# Designing an antibody Fv against a bacterial cysteine-rich CPCC domain-containing protein

Target sequence: MKYTCPCCGYKTLDDEHLFDICDICFWEDDWGQFLDPRSTGANYVTLIEGQKNYIKFGACEYEMIPHVRKPTHDDVKDENWKPIDVYNAD

Starting VH and VL, each numbered sequentially: VH: EVQLVQSGAEVKKPGSSVKVSCKASGGNWRVRNFSWVRQAPGQGLEWMGVIKTVVGDTNYAQKFQGRVTITADESTSTAYMELSSLRSEDTAVYYCARQKRRNDLPVSWGQGTLVTVSS VL: NFMLTQPHSVSESPGKTVTISCTRSSGNDKDLSIQWYQQRPGSAPTTVIYEGLIRRSGVPDRFSGSIDSSSNSASLTISGLKTEDEADYYCQSSDESTERVVFGGGTKLTVL

Predicted starting complex, target first:
């Protein structure tokens, strides 16, 4: 069973909020950053920033671009996932 | 679920070496930091060192510098700790632990490997 | 380098509250990031609190952490004590300049 990455919305994680790293966007699933999306933690960016970065350049952080992969038709995006309140920040 | 599974208990003679493995199941192995922590019988936790698997860098506690080697094999999702020139005081349970990508804390632990050093 | 000092043992009755202290011998407040681990007999340690305040996912909210920067210390507080809380508790921090990890000596919690 795969869990939803909070950053990109794809079901890539083998654990829920236990520091697994998404193959697609390279987000490390830190519970503290899930609870407070404006905090940093395992990632050098906030969850809100990571979500915006993924939309812009396909990774949670610029420095992680060499490590990510693009989603394929075999990847499952969580239909209930959406980015955190980004329309006011854009 | 992501799990850390360590190799089985070992009995070693003084002066020999031991190599303990730690296999991660699930997740993106390539970018994990792994540390090794030991615990002698009835004693506290003692950090030995870490490998940062993305860059291959290691950092060892001063006490173990020159005797410990920590490596990783990305193809098998396995980290290793080798301790040489074993003495009886090296008898301990050896734990591997996965660290956050932003370095400085273990967040999950293997089951431990008992290494006994005796004649 | 620095040391982390914990009381050797603490005890308290079921239902009560206990606080376990962890004091860093040197360093500054900017680097004070204390992790807390629980270790039951015969078992591996498990993370309960990280970065001084954050419970690991699945840890009951009766476990809490606090940081006192002025005294260079952290505390683990366990309210509503249960017998299954009886364990050894370790604090841990790291030295940002050397990237080396330091554990406290551990505290044995007895629930009477």
């Amino acid at each position: 069973m795969k869990y939803t990455c909070p950053c990109c919305g794809y079901k890539t994680l083998d654990d829920e909020h236990l520091f697994d790293i998404c193959d697609i966007c390279f987000w490390e699933d830190d519970w503290g950053q899930f609870l407070d999306p404006r905090s940093t933690g395992a990632n050098y960016v906030t969850l809100i920033e990571g979500q915006k970065n993924y939309i812009k350049f396909g990774a949670c952080e610029y420095e992680m671009i060499p490590h990510v992969r693009k989603p394929t038709h075999d990847d499952v995006k969580d239909e209930n996932w959406k980015p955190i309140d980004v329309y006011n920040a854009d | 679920e992501v799990q850390l599974v360590q190799s089985g208990a070992e009995v070693k003679k003084p002066g020999s070496s031991v190599k303990v493995s730690c296999k991660a199941s699930g997740g993106n192995w390539r970018v994990r930091n792994f540390s090794w922590v030991r615990q002698a019988p009835g004693q506290g936790l003692e950090w030995m060192g870490v490998i940062k698997t993305v860059v291959g860098d290691t950092n060892y506690a001063q006490k173990f510098q020159g005797r410990v080697t920590i490596t990783a094999d990305e193809s098998t999702s396995t980290a290793y700790m080798e301790l040489s020139s074993l003495r009886s005081e090296d008898t301990a349970v050896y734990y591997c632990a996965r660290q956050k990508r932003r370095n400085d804390l273990p967040v999950s632990w293997g089951q431990g490997t008992l290494v006994t050093v005796s004649s | 380098n620095f040391m982390l000092t914990q009381p050797h043992s603490v005890s308290e009755s079921p239902g009560k509250t206990v606080t376990i202290s962890c004091t860093r011998s040197s360093g500054n407040d900017k680097d004070l990031s204390i992790q807390w681990y629980q270790q039951r007999p015969g078992s591996a340690p498990t993370t309960v609190i990280y970065e001084g305040l954050i419970r690991r996912s699945g840890v009951p909210d009766r476990f809490s952490g606090s940081i006192d920067s002025s005294s260079n210390s952290a505390s683990l507080t366990i309210s509503g004590l249960k017998t299954e809380d009886e364990a050894d508790y370790y604090c841990q921090s790291s030295d940002e300049s050397t990237e080396r990890v330091v554990f406290g000596g551990g505290t044995k919690l007895t629930v009477l």

Every verdict on binding here comes from a prediction, and the structures too are computed rather than measured.

## Step 1: VH p.Arg32Tyr and p.Arg98Trp

Problem: Can aromatic rings replace these arginines in CDR-H1 and CDR-H3?

Solution: The modelled interaction gets much weaker. VH Arg32 normally forms a salt bridge with target Asp20, while VH Arg98 hydrogen-bonds to the backbone of target Leu18 and Phe19. The variant cannot be placed reliably, so its contacts are unknown.

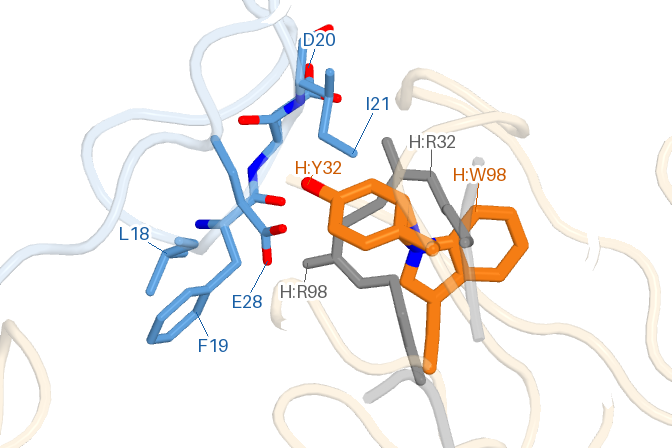
VH p.Arg32Tyr and p.Arg98Trp overlaid on the earlier pose near target Phe19 and Asp20, with old side chains gray, new ones orange and target residues blue. Only one of the repeated predictions is pictured each time, with dashes for its possible hydrogen bonds; some don't hold up in repeat predictions, and the text doesn't count them.

## Step 2: VH p.Lys100Phe and p.Arg101Leu

Problem: What happens when two basic CDR-H3 residues turn hydrophobic?

Solution: The modelled interaction weakens. VH Phe100 still rests against target Phe19 and Ala42 but loses the salt bridge to Asp30. VH Leu101 only grazes target Glu28, giving up arginine's bonds to Glu28, Asn43 and Glu61. Removing both charges probably suits this acidic surface poorly.

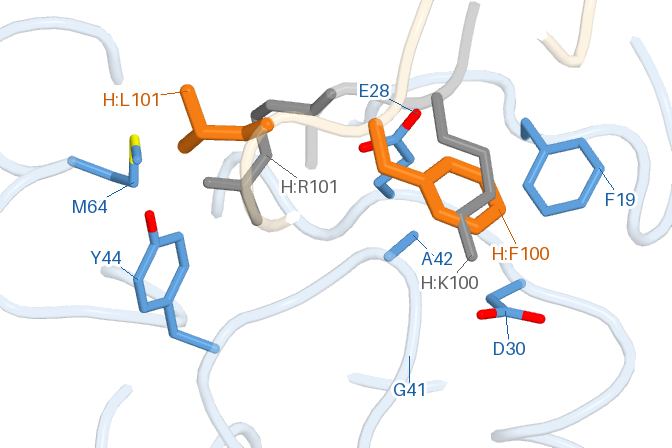
VH p.Lys100Phe and p.Arg101Leu with target Phe19, Glu28 and Asp30.

## Step 3: VH p.Val31Phe, p.Arg32Trp and p.Arg98Asn

Problem: How does a bulkier CDR-H1 fare alongside a shorter CDR-H3 side chain?

Solution: A far weaker modelled interaction results, with no dependable pose. Asparagine may be too short to reach the target backbone as VH Arg98 does, but the three swaps cannot be separated.

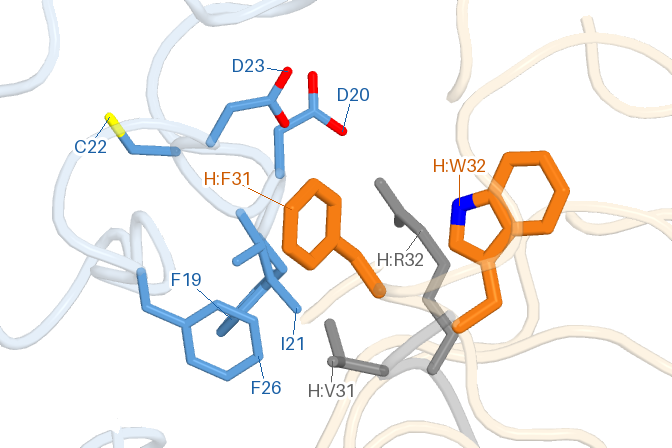
VH p.Val31Phe and p.Arg32Trp with target Asp20, Ile21 and Phe26.

## Step 4: VL p.Arg55Lys

Problem: Does it matter which basic residue occupies this CDR-L2 position?

Solution: Yes, lysine weakens the modelled interaction. VL Arg55 only brushes target Trp31, and lysine makes no lasting contact. VL Tyr50 also loses its hold on target Asp30, suggesting an indirect effect.

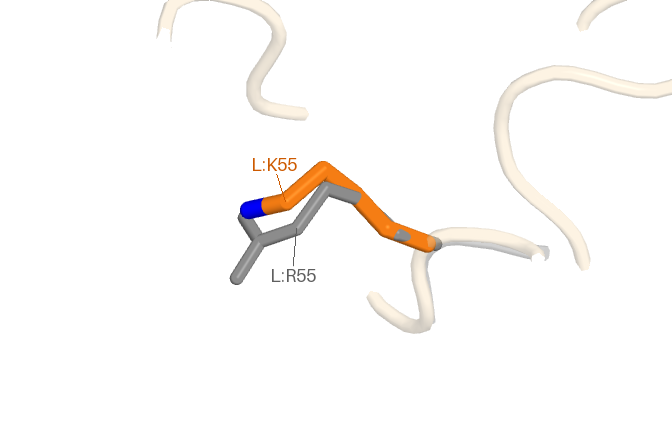
VL p.Arg55Lys, with the old binder overlaid on the new pose.

## Step 5: VH p.Val31Phe and p.Arg32Tyr

Problem: What do two aromatic swaps in CDR-H1 do by themselves?

Solution: The modelled interaction stays about the same. VH Phe31 keeps valine's contact with target Phe26 and adds His67. VH Tyr32 trades the salt bridge to target Asp20 for a hydrogen bond and leans on Ile21. Gains and losses may cancel, and the start remains the best design so far.

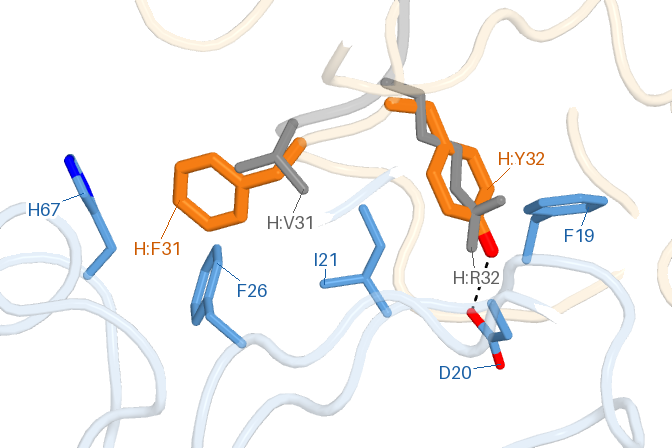
VH p.Val31Phe and p.Arg32Tyr with target Asp20, Ile21, Phe26 and His67.

## Step 6: VH p.Arg32Tyr, p.Lys100Ala and p.Asn103His

Problem: What if the CDR-H1 tyrosine comes with alanine and histidine in CDR-H3?

Solution: The modelled interaction gets stronger, and all three swaps carry forward. Salt bridges to target Asp20 and Asp30 disappear, but VH Tyr32 meets target Ile21 and VH Ala100 still touches target Phe19. Unlike the asparagine, VH His103 engages target Gly41, hydrogen-bonding to its backbone. No single swap can take the credit.

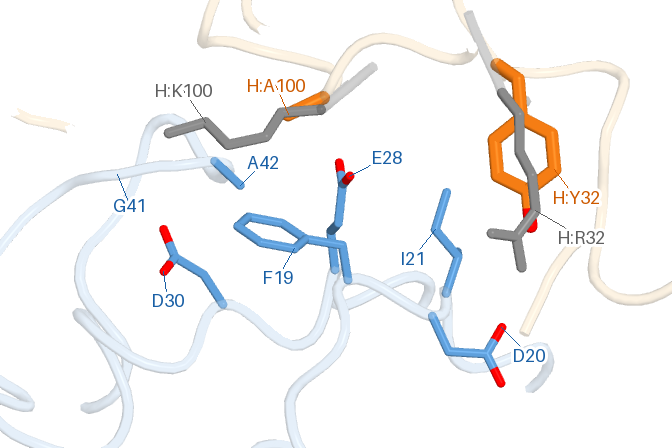
VH p.Lys100Ala and p.Arg32Tyr with target Phe19, Asp20, Ile21 and Asp30.

## Step 7: VH p.Ala100Glu

Problem: How does an acid fare at this CDR-H3 position?

Solution: It makes the modelled interaction weaker. VH Glu100 keeps contact with target Phe19 and adds Ala42, but its negative charge lies near target Glu28, so repulsion is a plausible cause.

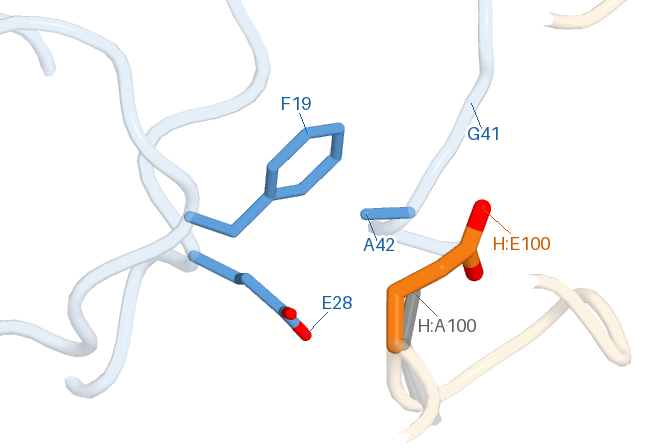
VH p.Ala100Glu with target Phe19, Glu28 and Ala42.

## Step 8: VH p.Arg98Tyr and p.Arg102Phe

Problem: Can two CDR-H3 arginines give way to aromatics?

Solution: The modelled interaction weakens sharply, and no trustworthy pose emerges. In the best design so far, VH Arg98 pairs with target Glu28 and VH Arg102 hydrogen-bonds to the backbone of target Gly41. The rings probably cannot reproduce these polar links.

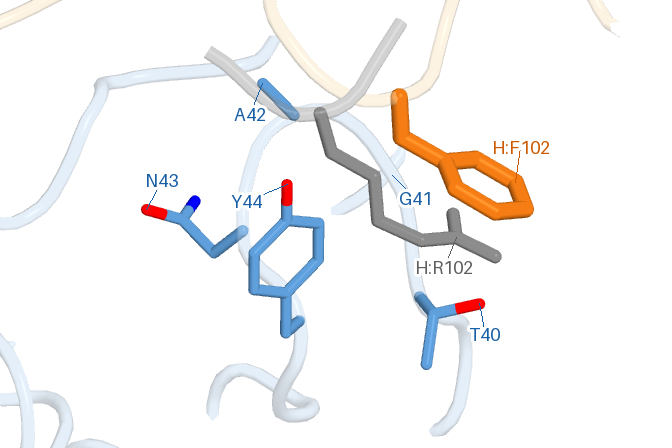
VH p.Arg102Phe with target Gly41, Ala42 and Tyr44.

## Step 9: VH p.Arg102Thr and VL p.Ile54Ser

Problem: What do small hydroxyl side chains bring to CDR-H3 and CDR-L2?

Solution: They give a weaker modelled interaction. VH Thr102 still grips the target loop from Gly41 to Tyr44, but VL Ser54 loses isoleucine's packing against target Gly32. Either shortened side chain could be responsible.

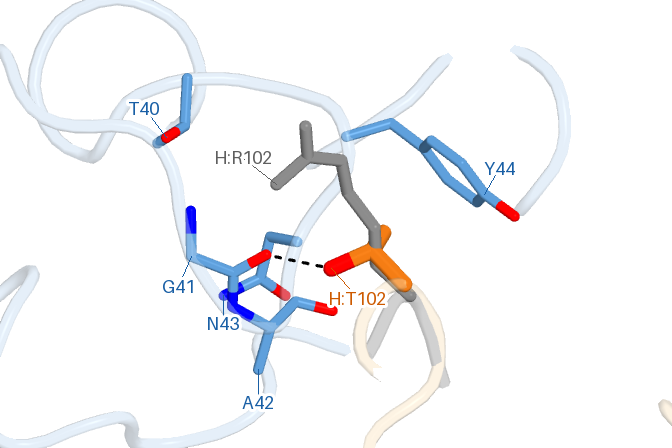
VH p.Arg102Thr with target Gly41, Ala42, Asn43 and Tyr44.

## Step 10: VH p.Arg101Ser and VL p.Tyr50Met

Problem: What follows from serine in CDR-H3 and methionine in the VL framework?

Solution: The modelled interaction gets weaker, and the pose shifts. VH Ser101 hydrogen-bonds to target Glu28 but loses Asn43 and Glu61. VL Met50 lies against target Leu18, without tyrosine's hydrogen bonds to Asp30 and Gly32. Both sets of lost bonds may matter.

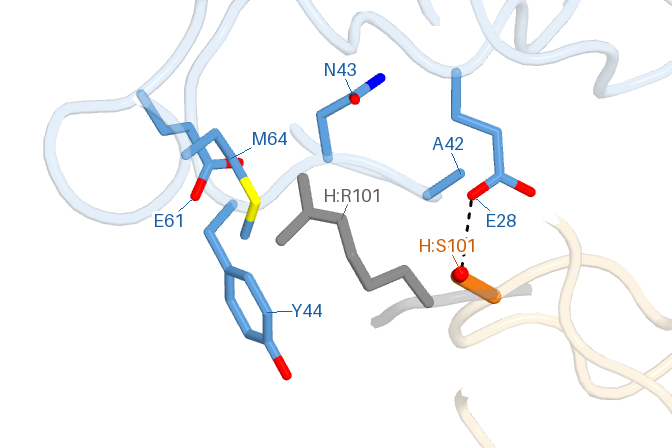
VH p.Arg101Ser with target Glu28, Asn43 and Glu61.

## Step 11: VH p.Val31Phe and p.Val55Tyr

Problem: What happens when valines in CDR-H1 and CDR-H2 become aromatic?

Solution: The pair strengthens the modelled interaction and is kept. Where valine touches target Phe26 and His67, VH Phe31 covers target Ile21, Asp23 and Phe26. VH Tyr55 newly skims target Glu63, Met64 and His67. Broader packing may explain the gain, as may new backbone hydrogen bonds from VH to target Asp14, Asp15 and Asp20.

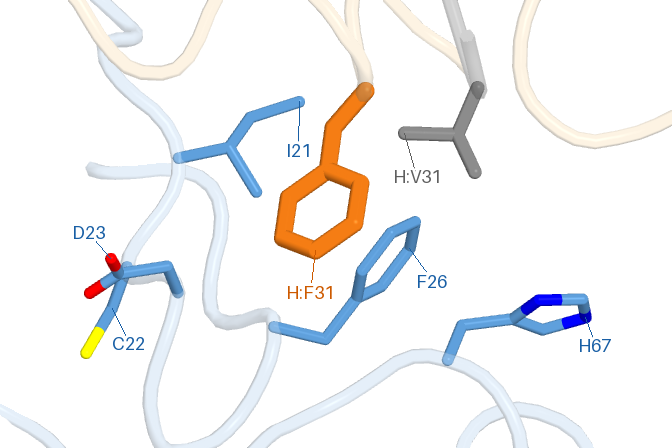
VH p.Val31Phe with target Ile21, Asp23, Phe26 and His67.

## Step 12: VH p.Phe31Lys, p.Arg98Ile and p.Arg101Val

Problem: What if CDR-H1 gains a positive charge while CDR-H3 loses two?

Solution: The modelled interaction becomes much weaker, leaving the pose uncertain. Isoleucine and valine cannot form the arginines' salt bridges to target Glu28 and Glu61, a likely cost, and losing the VH Phe31 ring may add to it.

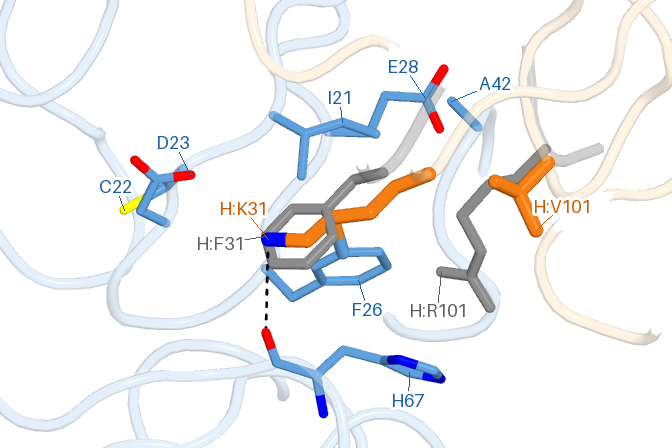
VH p.Phe31Lys and p.Arg101Val with target Ile21, Phe26 and Glu28.

## Step 13: VH p.Gly26Pro, VH p.Arg98Gly and VL p.Glu51Asp

Problem: How do a CDR-H1 proline, a CDR-H3 glycine and a shorter CDR-L2 acid combine?

Solution: Together they greatly weaken the modelled interaction. VH Gly98 loses arginine's bonds to target Phe19 and Glu28, VH Pro26 loses a glancing contact with target Asp14, and VL Asp51 keeps a negative charge near target Asp30. The missing arginine is the likeliest cause, though backbone bonds near the proline also vanish.

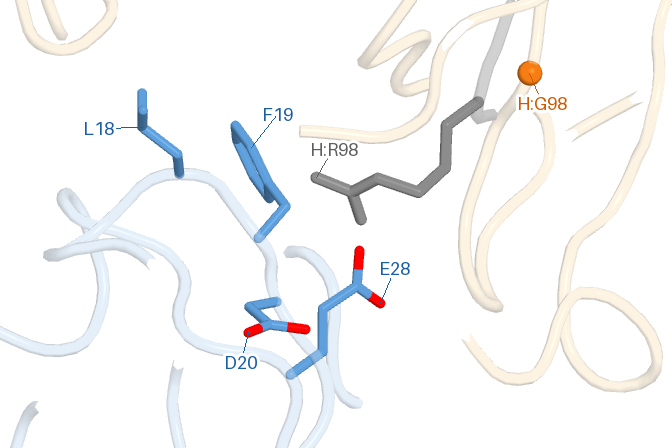
VH p.Arg98Gly with target Leu18, Phe19 and Glu28.

## Step 14: VH p.Arg101Val

Problem: What does this CDR-H3 valine do alone?

Solution: It leaves the modelled interaction weaker. VH Val101 keeps the backbone hydrogen bond to target Glu28 and sits against Ile21 and Phe26, but the salt bridge to Glu61 is gone. Hydrophobic contact apparently cannot replace that charge pair.

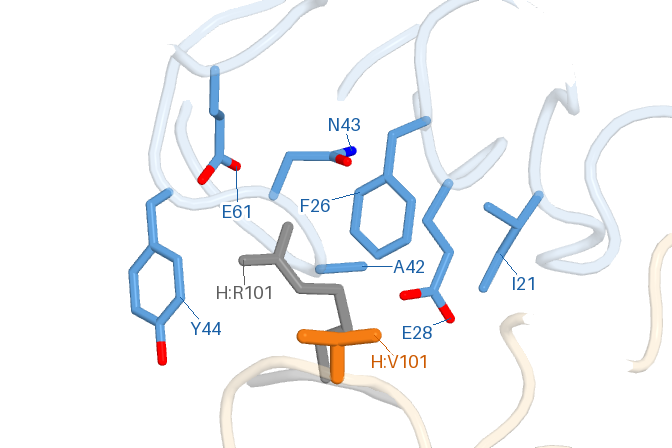
VH p.Arg101Val with target Ile21, Phe26, Glu28 and Glu61.

## Step 15: VH p.Phe31Gln and p.Arg101Leu

Problem: How does the larger leucine fare there, with glutamine in CDR-H1?

Solution: Again the modelled interaction weakens. VH Leu101 nestles against target Ile21, Phe26 and Glu28 but cannot pair with Glu61. Of phenylalanine's partners, VH Gln31 retains only target Phe26. Both losses plausibly contribute.

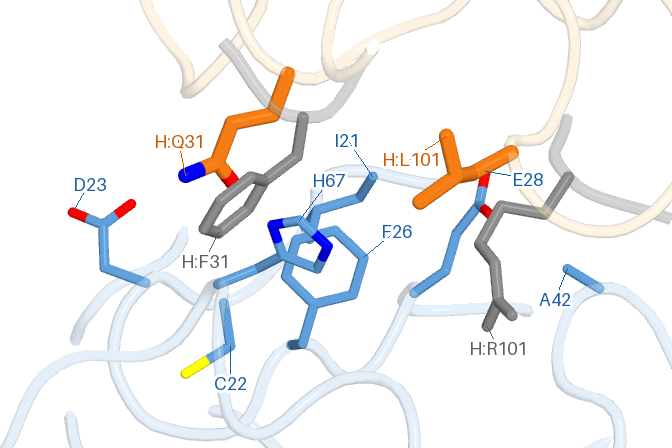
VH p.Phe31Gln and p.Arg101Leu with target Ile21, Asp23, Phe26 and Glu28.

## Step 16: VL p.Ser33Ala and p.Arg56Tyr

Problem: What comes of alanine in CDR-L1 and tyrosine in CDR-L2?

Solution: The modelled interaction grows stronger, and both swaps join the best design so far. VL Tyr56 keeps arginine's contact with target Leu18 and adds Phe19, a hydrophobic patch that probably suits a ring. VL position 33 has no lasting target contact before or after, so any contribution is presumably indirect.

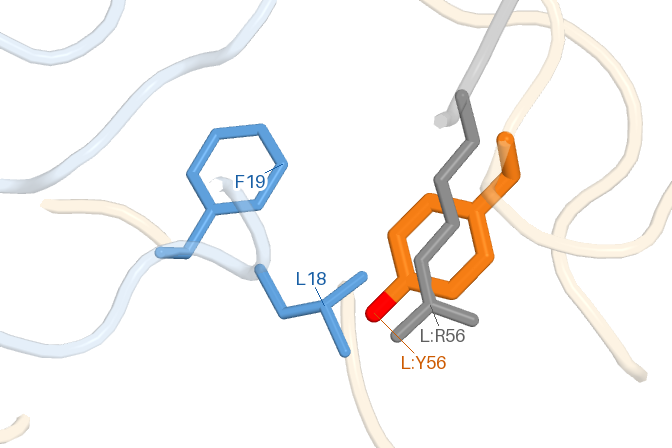
VL p.Arg56Tyr with target Leu18 and Phe19.

## Step 17: VH p.Pro106Leu

Problem: What happens when a CDR-H3 proline becomes leucine?

Solution: The modelled interaction gets much stronger, and the swap is kept. Neither residue touches the target consistently, so direct contacts do not explain this. Removing proline's constraint may let the loop settle differently: VH His103 now lies against target Phe19 and hydrogen-bonds to Asp30, while VL Glu51 no longer sits close to that acid.

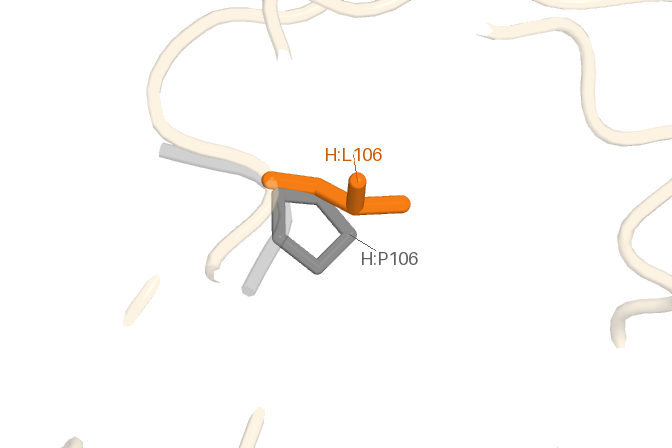
Close-up of VH p.Pro106Leu, with no target residue near enough to draw.

## Step 18: VH p.Phe31Leu, p.Arg101Tyr and p.Arg102Gly

Problem: What do leucine in CDR-H1 and a tyrosine-glycine pair in CDR-H3 produce?

Solution: The result is a much weaker modelled interaction. VH Leu31 leaves target Ile21, Asp23 and Phe26. VH Tyr101 loses target Asn43 and Glu61, and VH Gly102 holds the target loop only by a backbone bond to Ala42. These losses probably compound.

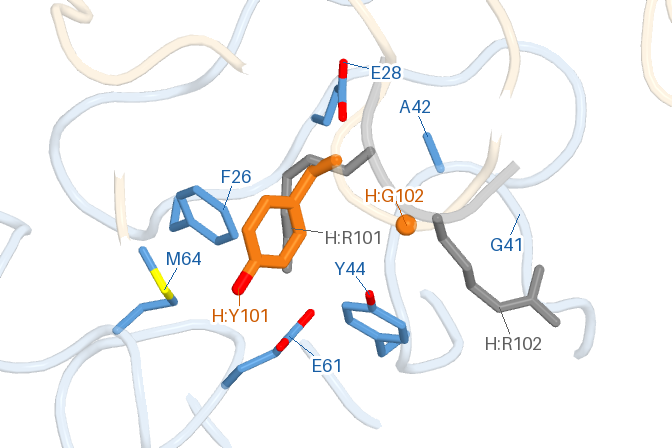
VH p.Arg101Tyr and p.Arg102Gly with target Phe26, Ala42, Tyr44 and Glu61.

## The best design overall

Step 17 gives the best design, with a modelled interaction far stronger than the start's. It carries VH p.Val31Phe, p.Arg32Tyr, p.Val55Tyr, p.Lys100Ala, p.Asn103His and p.Pro106Leu, plus VL p.Ser33Ala and p.Arg56Tyr.

Final sequences: VH: EVQLVQSGAEVKKPGSSVKVSCKASGGNWRFYNFSWVRQAPGQGLEWMGVIKTVYGDTNYAQKFQGRVTITADESTSTAYMELSSLRSEDTAVYYCARQARRHDLLVSWGQGTLVTVSS VL: NFMLTQPHSVSESPGKTVTISCTRSSGNDKDLAIQWYQQRPGSAPTTVIYEGLIRYSGVPDRFSGSIDSSSNSASLTISGLKTEDEADYYCQSSDESTERVVFGGGTKLTVL

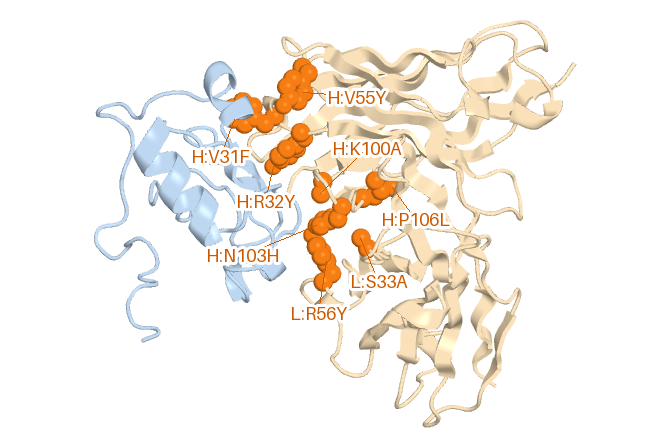
The final complex, with the target pale blue, the binder pale orange and side chains that differ from the start as orange spheres.

## What this target wants

The predictions favor arginines at VH 98, 101 and 102, which engage target Glu28, Glu61 and the loop around Gly41, respectively. Every variant lacking VH Arg98 has a far weaker modelled interaction, though of the three only Arg101 is tested alone.

Around this core, they favor aromatic side chains: VH Phe31 and Tyr32 at target Ile21, VH Tyr55 at target Met64 and His67, and VH His103, VL Tyr50 and VL Tyr56 around target Phe19. This evidence comes from combined swaps.

Single swaps favor leucine over proline at VH 106 and arginine over lysine at VL 55, despite little direct contact. The predictions argue against placing an acid at VH 100 or trading the three core arginines for hydrophobic or small side chains.